Side-chain replacements in a nanobody against a Lactobacillales recombinase family protein

Target, a recombinase family protein from Lactobacillales: MGRLKKQQANNLEKLDKVKIGYARVSSLDDRQKLGFEVQKEALKSCNIIFSEKQSGDNDNRPELAKAIVLAKQLSLSGKSVTLQIYKLDRLTRKMLTLANIIDELNQHNIKLISLQENIETDSLTGRLLCLVLGYVAEIELDNIRTRTKDGLRKIVRNLAISVFY

Starting nanobody, numbered sequentially along the chain: EVQLVESGGGLVQPGGSLRLSCAASGYTISSSQMGWYRQAPGKGREFVAAIATDGSTNYADSVKGRFTISRDNSKNTVYLQMNSLRAEDTAVYYCAAFRPGSDDERYWGQGTQVTVSS

This is the structural model for those sequences.
């Protein structure tokens, strides 16, 4: 975490509830109006926003990693932590990678909110999402591929459970 | 119904040790973060320690190096080993578990008294 992010993290230690935003763009996003400005506006309620320019197919996500590390630290300090993103494909387009991220968040009771899919997780919903995404990743075996955002969107909606929607 | 039952509290001299236990029923402790909090008379409830599902732990600065949180998933029980106890550790100690579907809310035990006095 850089020096500026560290100062922001210290201010966050005073809060009981922390909302962390994550934004990502690629060259395709620039052409289709999903740039940083659209995502930052949608995430304006977040206490801190991490952002980077990286392909959805590239798992090297240093800013996402920093956001998750901060979220874990805050959660283990007894805080209620939410990771908020614009769309699920901002995390990754790879189904297995997405399942691993959601499982990691669930293990630390970090709520995930994805605004476009209107998805909001708790620990139970997160575990169910991990099971579904793991199964979809198995369907994507050596010779079969499902587009991450299309397949994930359908399965997550069909299996998402929340008593508060 | 979810129940968290703390035990192991008592009176101990400064420098002594106690081991608290929190037995859960109606709740699987391996599915969520578990924690210990404490409340001294006339003060608010404060964070002591937490253990995440992946085994990661964290402690309040006032107890680091002296307290250790652990869990035994086969017994559905969370522990707090308290060493080098000090008078300022005197409090009612509560076990806490995440309450699904409710932000900021936890299931709480009834508490166990720990008194450190010579």
């Amino acid at each position: 975490m850089g020096r500026l992010k560290k100062q922001q993290a210290n201010n966050l230690e005073k809060l009981d509830k922390v909302k962390i935003g994550y934004a990502r763009v690629s060259s395709l996003d620039d052409r289709q109006k999903l740039g940083f400005e659209v995502q930052k506006e949608a995430l304006k309620s977040c206490n801190i926003i991490f952002s980077e320019k990286q392909s959805g197919d590239n798992d090297n996500r240093p800013e996402l990693a920093k956001a998750i590390v901060l979220a874990k630290q805050l959660s283990l300090s007894g805080k209620s932590v939410t990771l908020q993103i614009y769309k699920l494909d901002r995390l990754t387009r790879k189904m297995l990678t997405l399942a691993n991220i959601i499982d990691e968040l669930n293990q630390h009771n970090i709520k995930l909110i994805s605004l476009q899919e209107n998805i909001e997780t708790d620990s139970l919903t997160g575990r169910l999402l991990c099971l579904v995404l793991g199964y979809v990743a198995e369907i994507e075996l050596d010779n079969i591929r499902t587009r991450t955002k299309d397949g994930l969107r359908k399965i997550v909606r069909n299996l998402a459970i929340s008593v508060f929607y | 119904e979810v129940q968290l039952v703390e035990s192991g509290g008592g009176l101990v001299q400064p420098g002594g040790s106690l081991r608290l236990s929190c037995a859960a029923s109606g709740y699987t402790i391996s599915s969520s973060q578990m924690g210990w909090y404490r409340q001294a008379p006339g003060k608010g409830r404060e964070f002591v320690a937490a253990i995440a599902t992946d085994g990661s732990t964290n402690y309040a600065d006032s107890v680091k190096g002296r307290f250790t949180i652990s869990r035994d998933n086969s017994k559905n029980t969370v522990y707090l080993q308290m060493n080098s106890l000090r008078a300022e550790d005197t409090a009612v100690y509560y076990c806490a578990a995440f309450r699904p579907g409710s932000d900021d809310e936890r299931y709480w035990g009834q508490g166990t008294q720990v008194t450190v006095s010579s």

All structures and outcomes here are computed, not measured: each change is judged by how a structure prediction model rates the interface.

1. Q: What does Q33→S do in the binder's CDR1? A: The modelled interface deteriorates sharply. Q33 hydrogen-bonds to the side chain and backbone of target S75, and through its own backbone to target N109. With serine, probably too short to reach S75, the nanobody cannot be placed reliably.

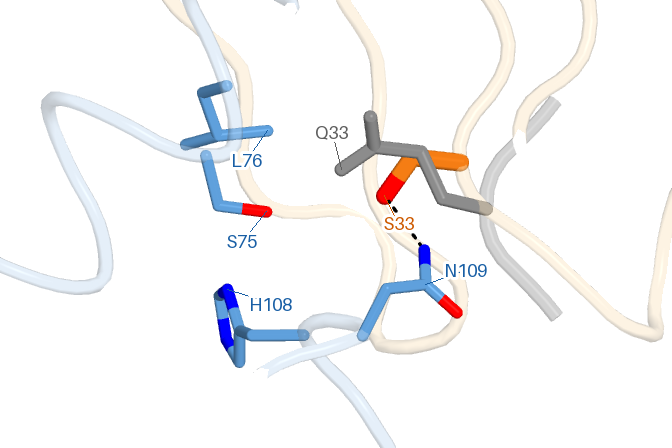
Q33→S beside target S75 and N109, with the old side chain gray, the new one orange and target residues blue. Only one of the repeated predictions is pictured each time, with dashes for its possible hydrogen bonds; the discussion ignores those that don't recur across predictions.

2. Q: How do A52→F and S56→D fare together in CDR2? A: The variant ranks far worse. A52 rests against target H108, while S56 only grazes target L76 and H108. No dependable binding geometry emerges; either the bulky ring or the new charge could be responsible.

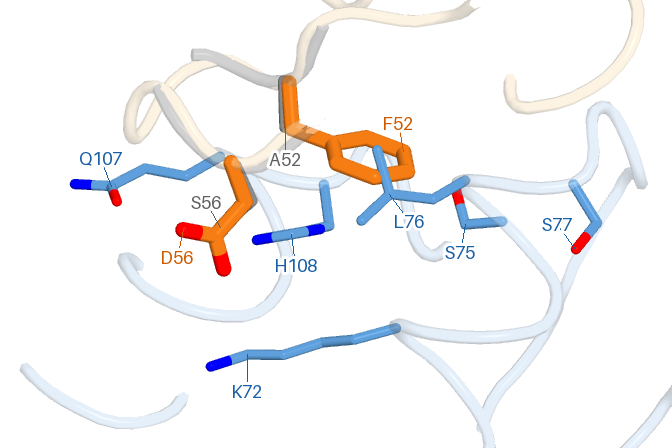
A52→F and S56→D, overlaid on the earlier pose near target L76 and H108.

3. Q: What about D54→S in CDR2? A: It is predicted to impair binding severely. D54 lies against target H108 and hydrogen-bonds to it. Serine leaves the docking uncertain, suggesting that a short hydroxyl cannot stand in for the carboxylate beside this histidine.

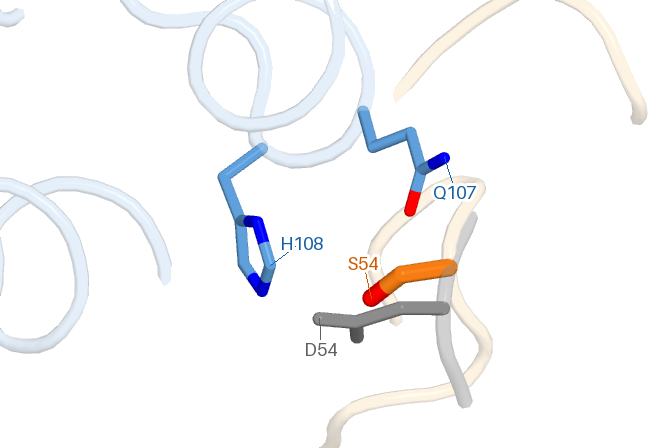
D54→S with target Q107 and H108.

4. Q: What follows from Q33→P in CDR1 with F98→P in CDR3? A: The pair is computed to be unfavorable. Proline can supply neither Q33's side-chain bonds to target S75 nor F98's broad surface against target N109, and it constrains both loops. The complex is poorly defined, and the two effects cannot be separated.

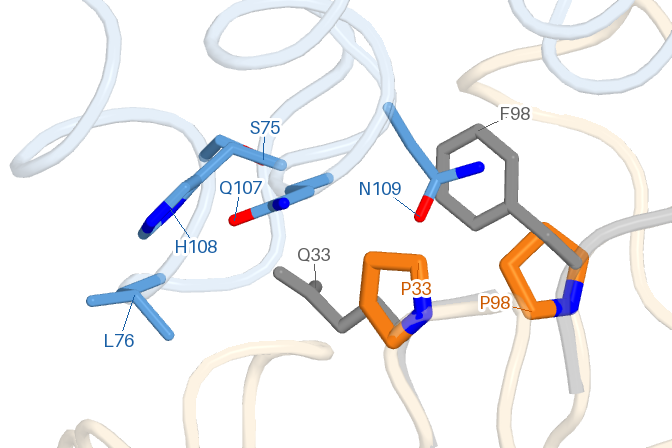
Q33→P and F98→P, overlaid on the earlier pose near target S75 and N109.

5. Q: And S32→A in CDR1 with G101→P in CDR3? A: This variant ranks worse. S32 only brushes target N109, but G101's backbone hydrogen-bonds to target D122. Proline, rigid and lacking an amide hydrogen, could explain why no clear pose forms, though S32→A may contribute.

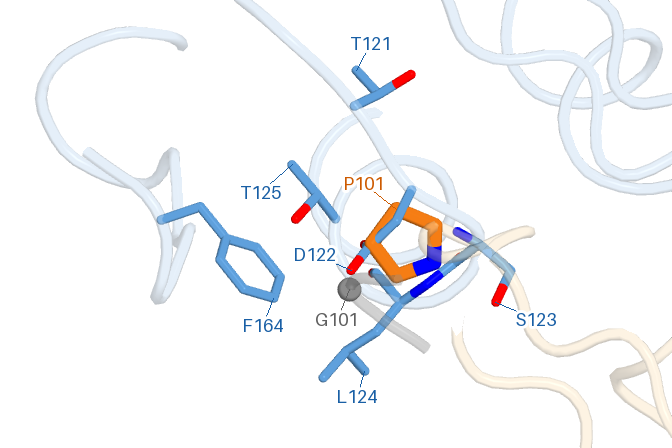
G101→P, overlaid on the earlier pose near target T121 and D122.

6. Q: How does Q33→R compare with the baseline? A: It is expected to be a much weaker binder, and its placement is unreliable. Arginine has ample reach, but its broad guanidinium group may fit poorly where glutamine bonds to target S75.

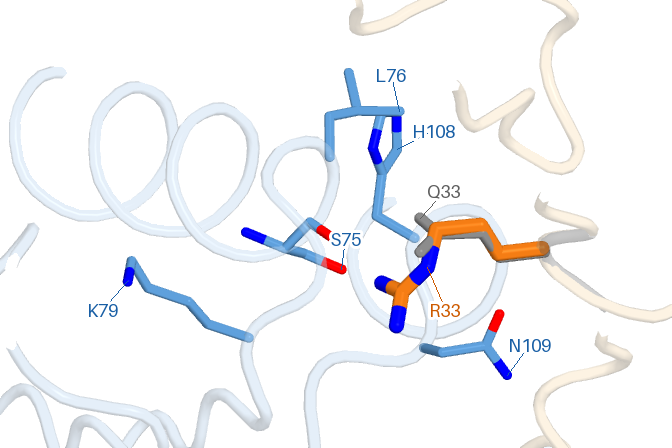
Q33→R, overlaid on the earlier pose near target S75, K79 and N109.

7. Q: What happens with S102→G in CDR3? A: The modelled interface improves, and this becomes the baseline. S102 has no consistent partner, while glycine lightly touches target N109, I110, K111 and D122. Binder G101 gains a backbone hydrogen bond to target T121, and binder R106 bonds to target S80. Binder T53 loses its packing against target Q107, and binder D103 its salt bridge to target K111. Glycine's flexibility plausibly lets the loop settle differently.

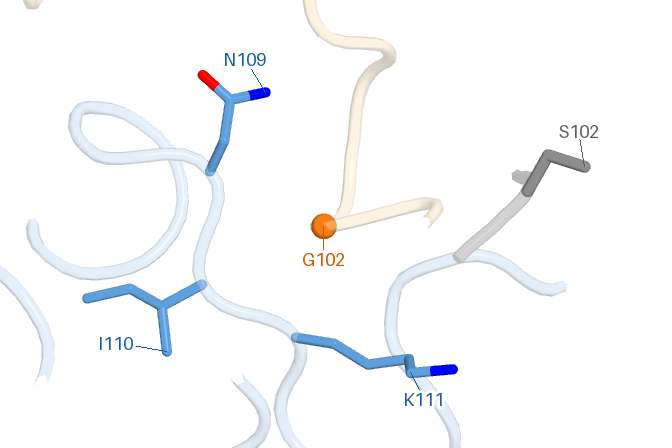
S102→G near target N109, I110 and K111, with the old binder overlaid on the new pose.

8. Q: What is the effect of N58→Y in CDR2? A: The design ranks far worse. N58 sits against target L76 and hydrogen-bonds to its backbone and to target S77. The model finds no convincing arrangement with tyrosine, whose ring probably cannot reproduce the small amide's bonds.

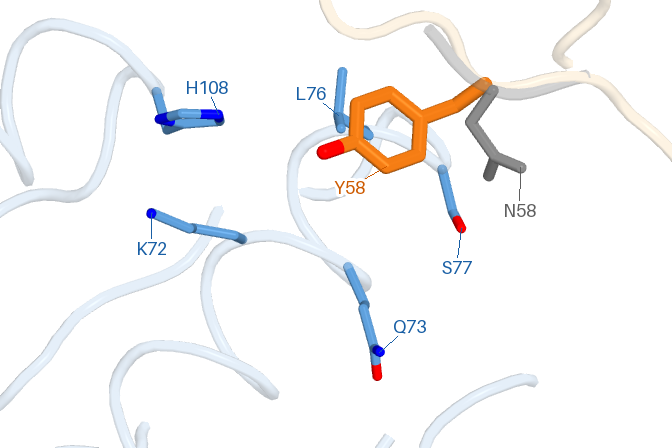
N58→Y, overlaid on the earlier pose near target L76 and S77.

9. Q: Where does D103→N in CDR3 lead? A: It is predicted to improve binding and is carried forward. In the baseline, D103 lies near target D122, bringing two negative charges together. Asparagine keeps a similar shape and only skims D122, so the gain likely comes from relieving repulsion.

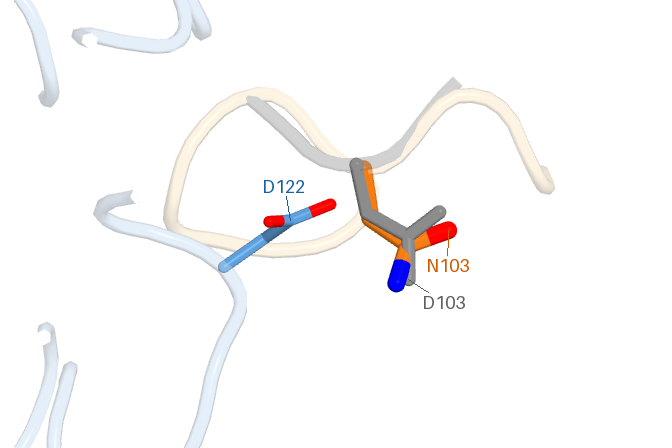
D103→N with target D122.

10. Q: How about A50→V in CDR2? A: The replacement is computed to be unfavorable. Both residues pack against target L76, but the surroundings shift. Binder N58 loses its bond to target S77, binder D104 loses its salt bridge to target K17, and binder R99 approaches the like-charged target R127. Binder T53 regains packing with target Q107 and binder N103 gains a backbone bond to target S80, apparently without compensating. The extra bulk may nudge the nanobody out of position.

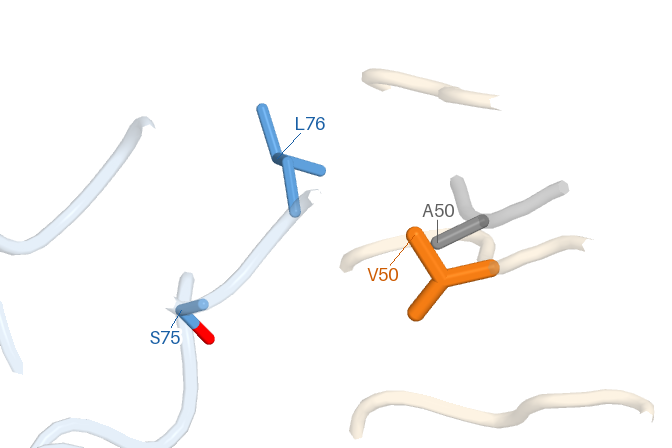
A50→V with target S75 and L76.

11. Q: What do A52→S in CDR2 and G102→W in CDR3 do together? A: The modelled interface deteriorates badly, leaving no trustworthy pose. Serine adds polarity against target H108, and tryptophan adds great bulk where glycine skirts target N109 to K111. Either could be the cause.

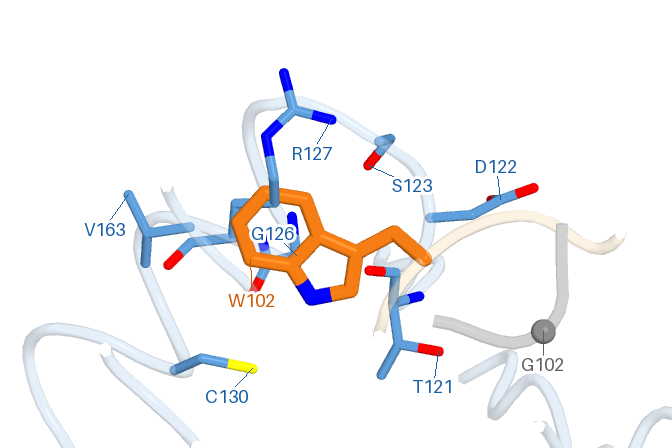
G102→W, overlaid on the earlier pose near target T121, D122 and R127.

12. Q: What comes of S32→G in CDR1 with D104→G in CDR3? A: The variant ranks far worse and docks ambiguously. S32 hardly meets the target, whereas D104 forms a salt bridge with target K17 and a hydrogen bond with target S80. Removing that carboxylate is the likelier cause, but it is not tested alone.

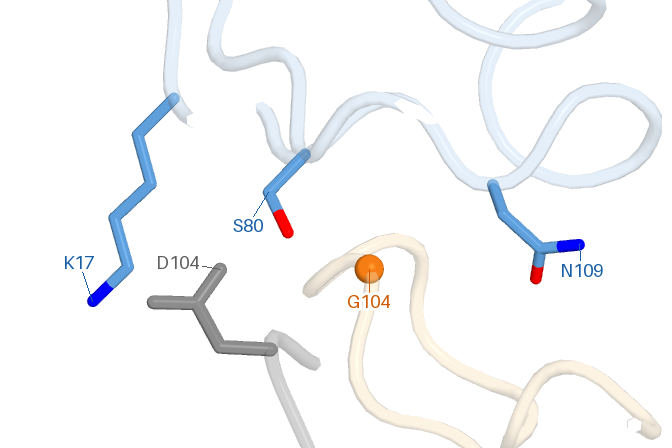
D104→G with target K17 and S80.

13. Q: What does S32→K do in CDR1? A: It yields what is expected to be a weaker binder. Serine's faint touch on target N109 disappears, and lysine finds no lasting partner. So small a change in contacts does not explain the decline.

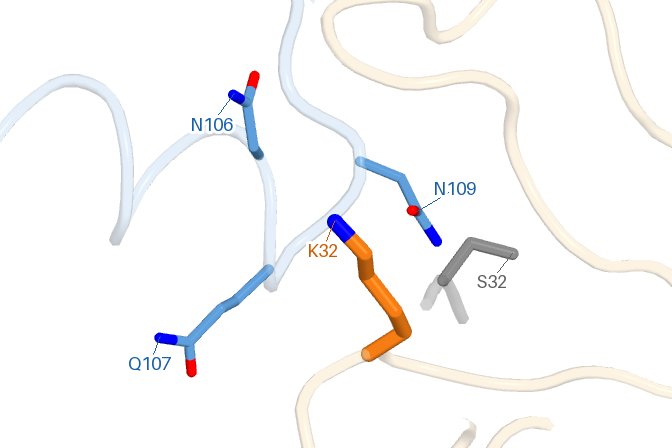
S32→K with target N106, Q107 and N109.

14. Q: How does A52→L fare in CDR2? A: It is computed to be strongly unfavorable, with no well-defined complex. Leucine is nonpolar like alanine, so the result suggests that there is little spare room against target H108.

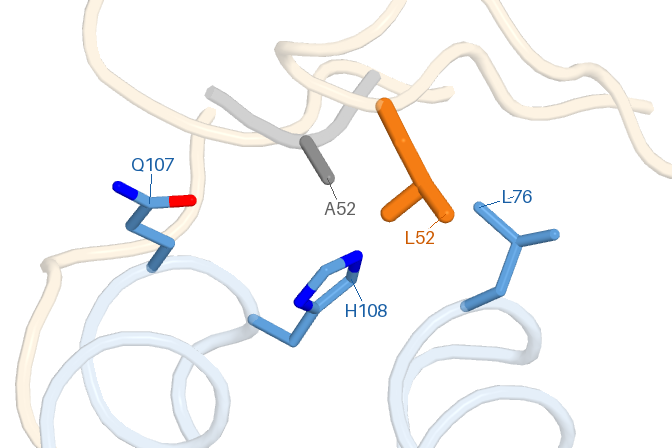
A52→L with target L76, Q107 and H108.

15. Q: And N58→D in CDR2? A: A large loss of binding is predicted, and the pose becomes uncertain. Aspartate matches asparagine's size but is charged and lacks its side-chain hydrogen-bond donor. Together with the tyrosine result, this suggests that target L76 and S77 favor the amide itself.

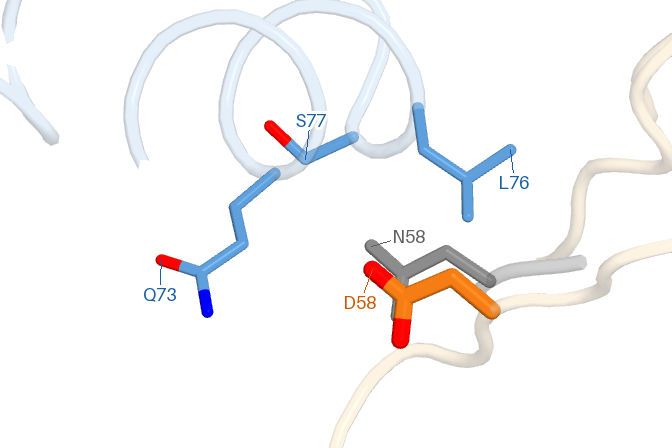
N58→D with target L76 and S77.

16. Q: What results from Q33→K in CDR1 with T53→I in CDR2? A: The variant ranks better and becomes the baseline. K33 keeps the bonds to target S75 and the packing against target N109, adds a bond to the backbone of target K79, and loses the backbone bond to N109. Its slender chain may fit where arginine's broader tip does not. I53 retains the backbone-to-backbone bond with target Q107, trading threonine's side-chain bond for packing. Binder D54 gains a backbone bond and packing with Q107, while binder F98 leaves N109. Neither replacement can be credited alone.

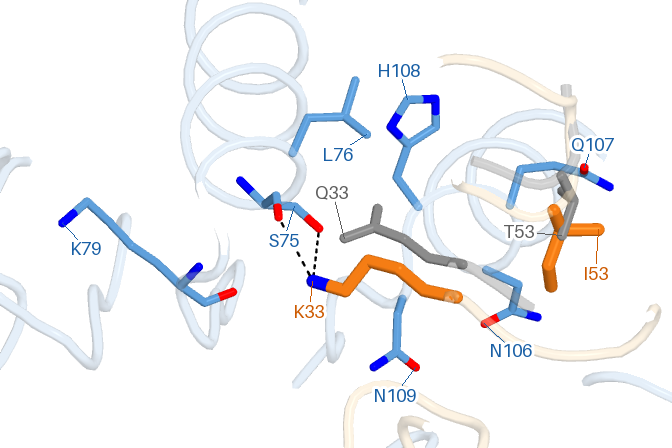
Q33→K and T53→I with target S75, K79, Q107 and N109.

17. Q: What about N58→V in CDR2 with G102→N in CDR3? A: The modelled interface deteriorates greatly, and no reliable placement is found. Valine cannot make N58's side-chain bonds to target L76 and S77. Asparagine may disturb the loop where G102's backbone now bonds to target N109. Their separate effects are unknown.

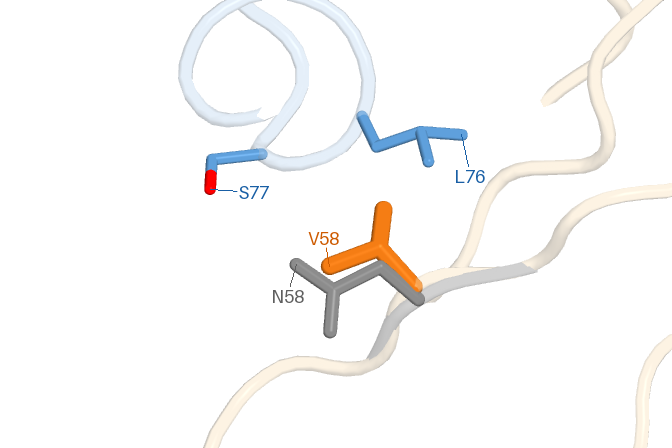
N58→V, overlaid on the earlier pose near target L76 and S77.

The best design is variant 16, carrying Q33→K, T53→I, S102→G and D103→N. It ranks far better than the start, although its predicted interface is only moderately confident.

Its sequence: EVQLVESGGGLVQPGGSLRLSCAASGYTISSSKMGWYRQAPGKGREFVAAIAIDGSTNYADSVKGRFTISRDNSKNTVYLQMNSLRAEDTAVYYCAAFRPGGNDERYWGQGTQVTVSS

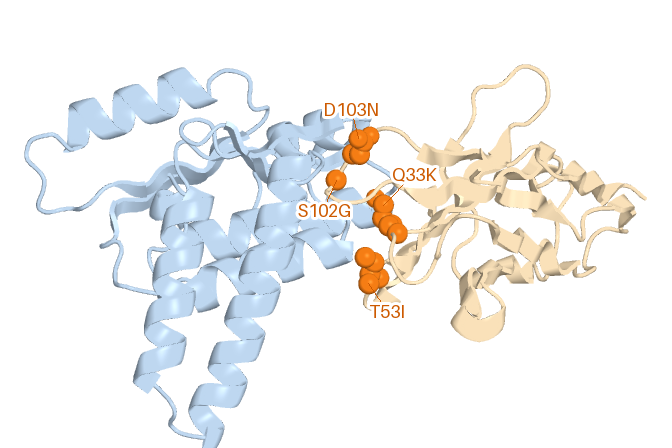
The final complex, with the target pale blue, the binder pale orange and side chains that differ from the start as orange spheres.

What does this target want from a binder? Along target S75 to K79, the predictions favor precisely placed hydrogen bonds: asparagine at binder 58, and glutamine at binder 33 or lysine there when paired with I53. Framework Y37 and F47 also meet this stretch, and alanine is preferred to valine at binder 50. At target Q107 and H108, they favor a small alanine at binder 52, a backbone bond from 53 and aspartate at 54.

In CDR3, the favored pattern is glycine at 101 and 102, with backbone bonds to target T121, D122 and N109, and neutral asparagine at 103. D104 pairs with target K17 and R106 bonds to target G78 and S80, though neither is tested alone and the evidence for G101 also comes from a double replacement. The predictions argue against added bulk at binder 50 and 52, serine or arginine at 33, lysine at 32, giving up D54 or N58, and a negative charge at 103 beside target D122.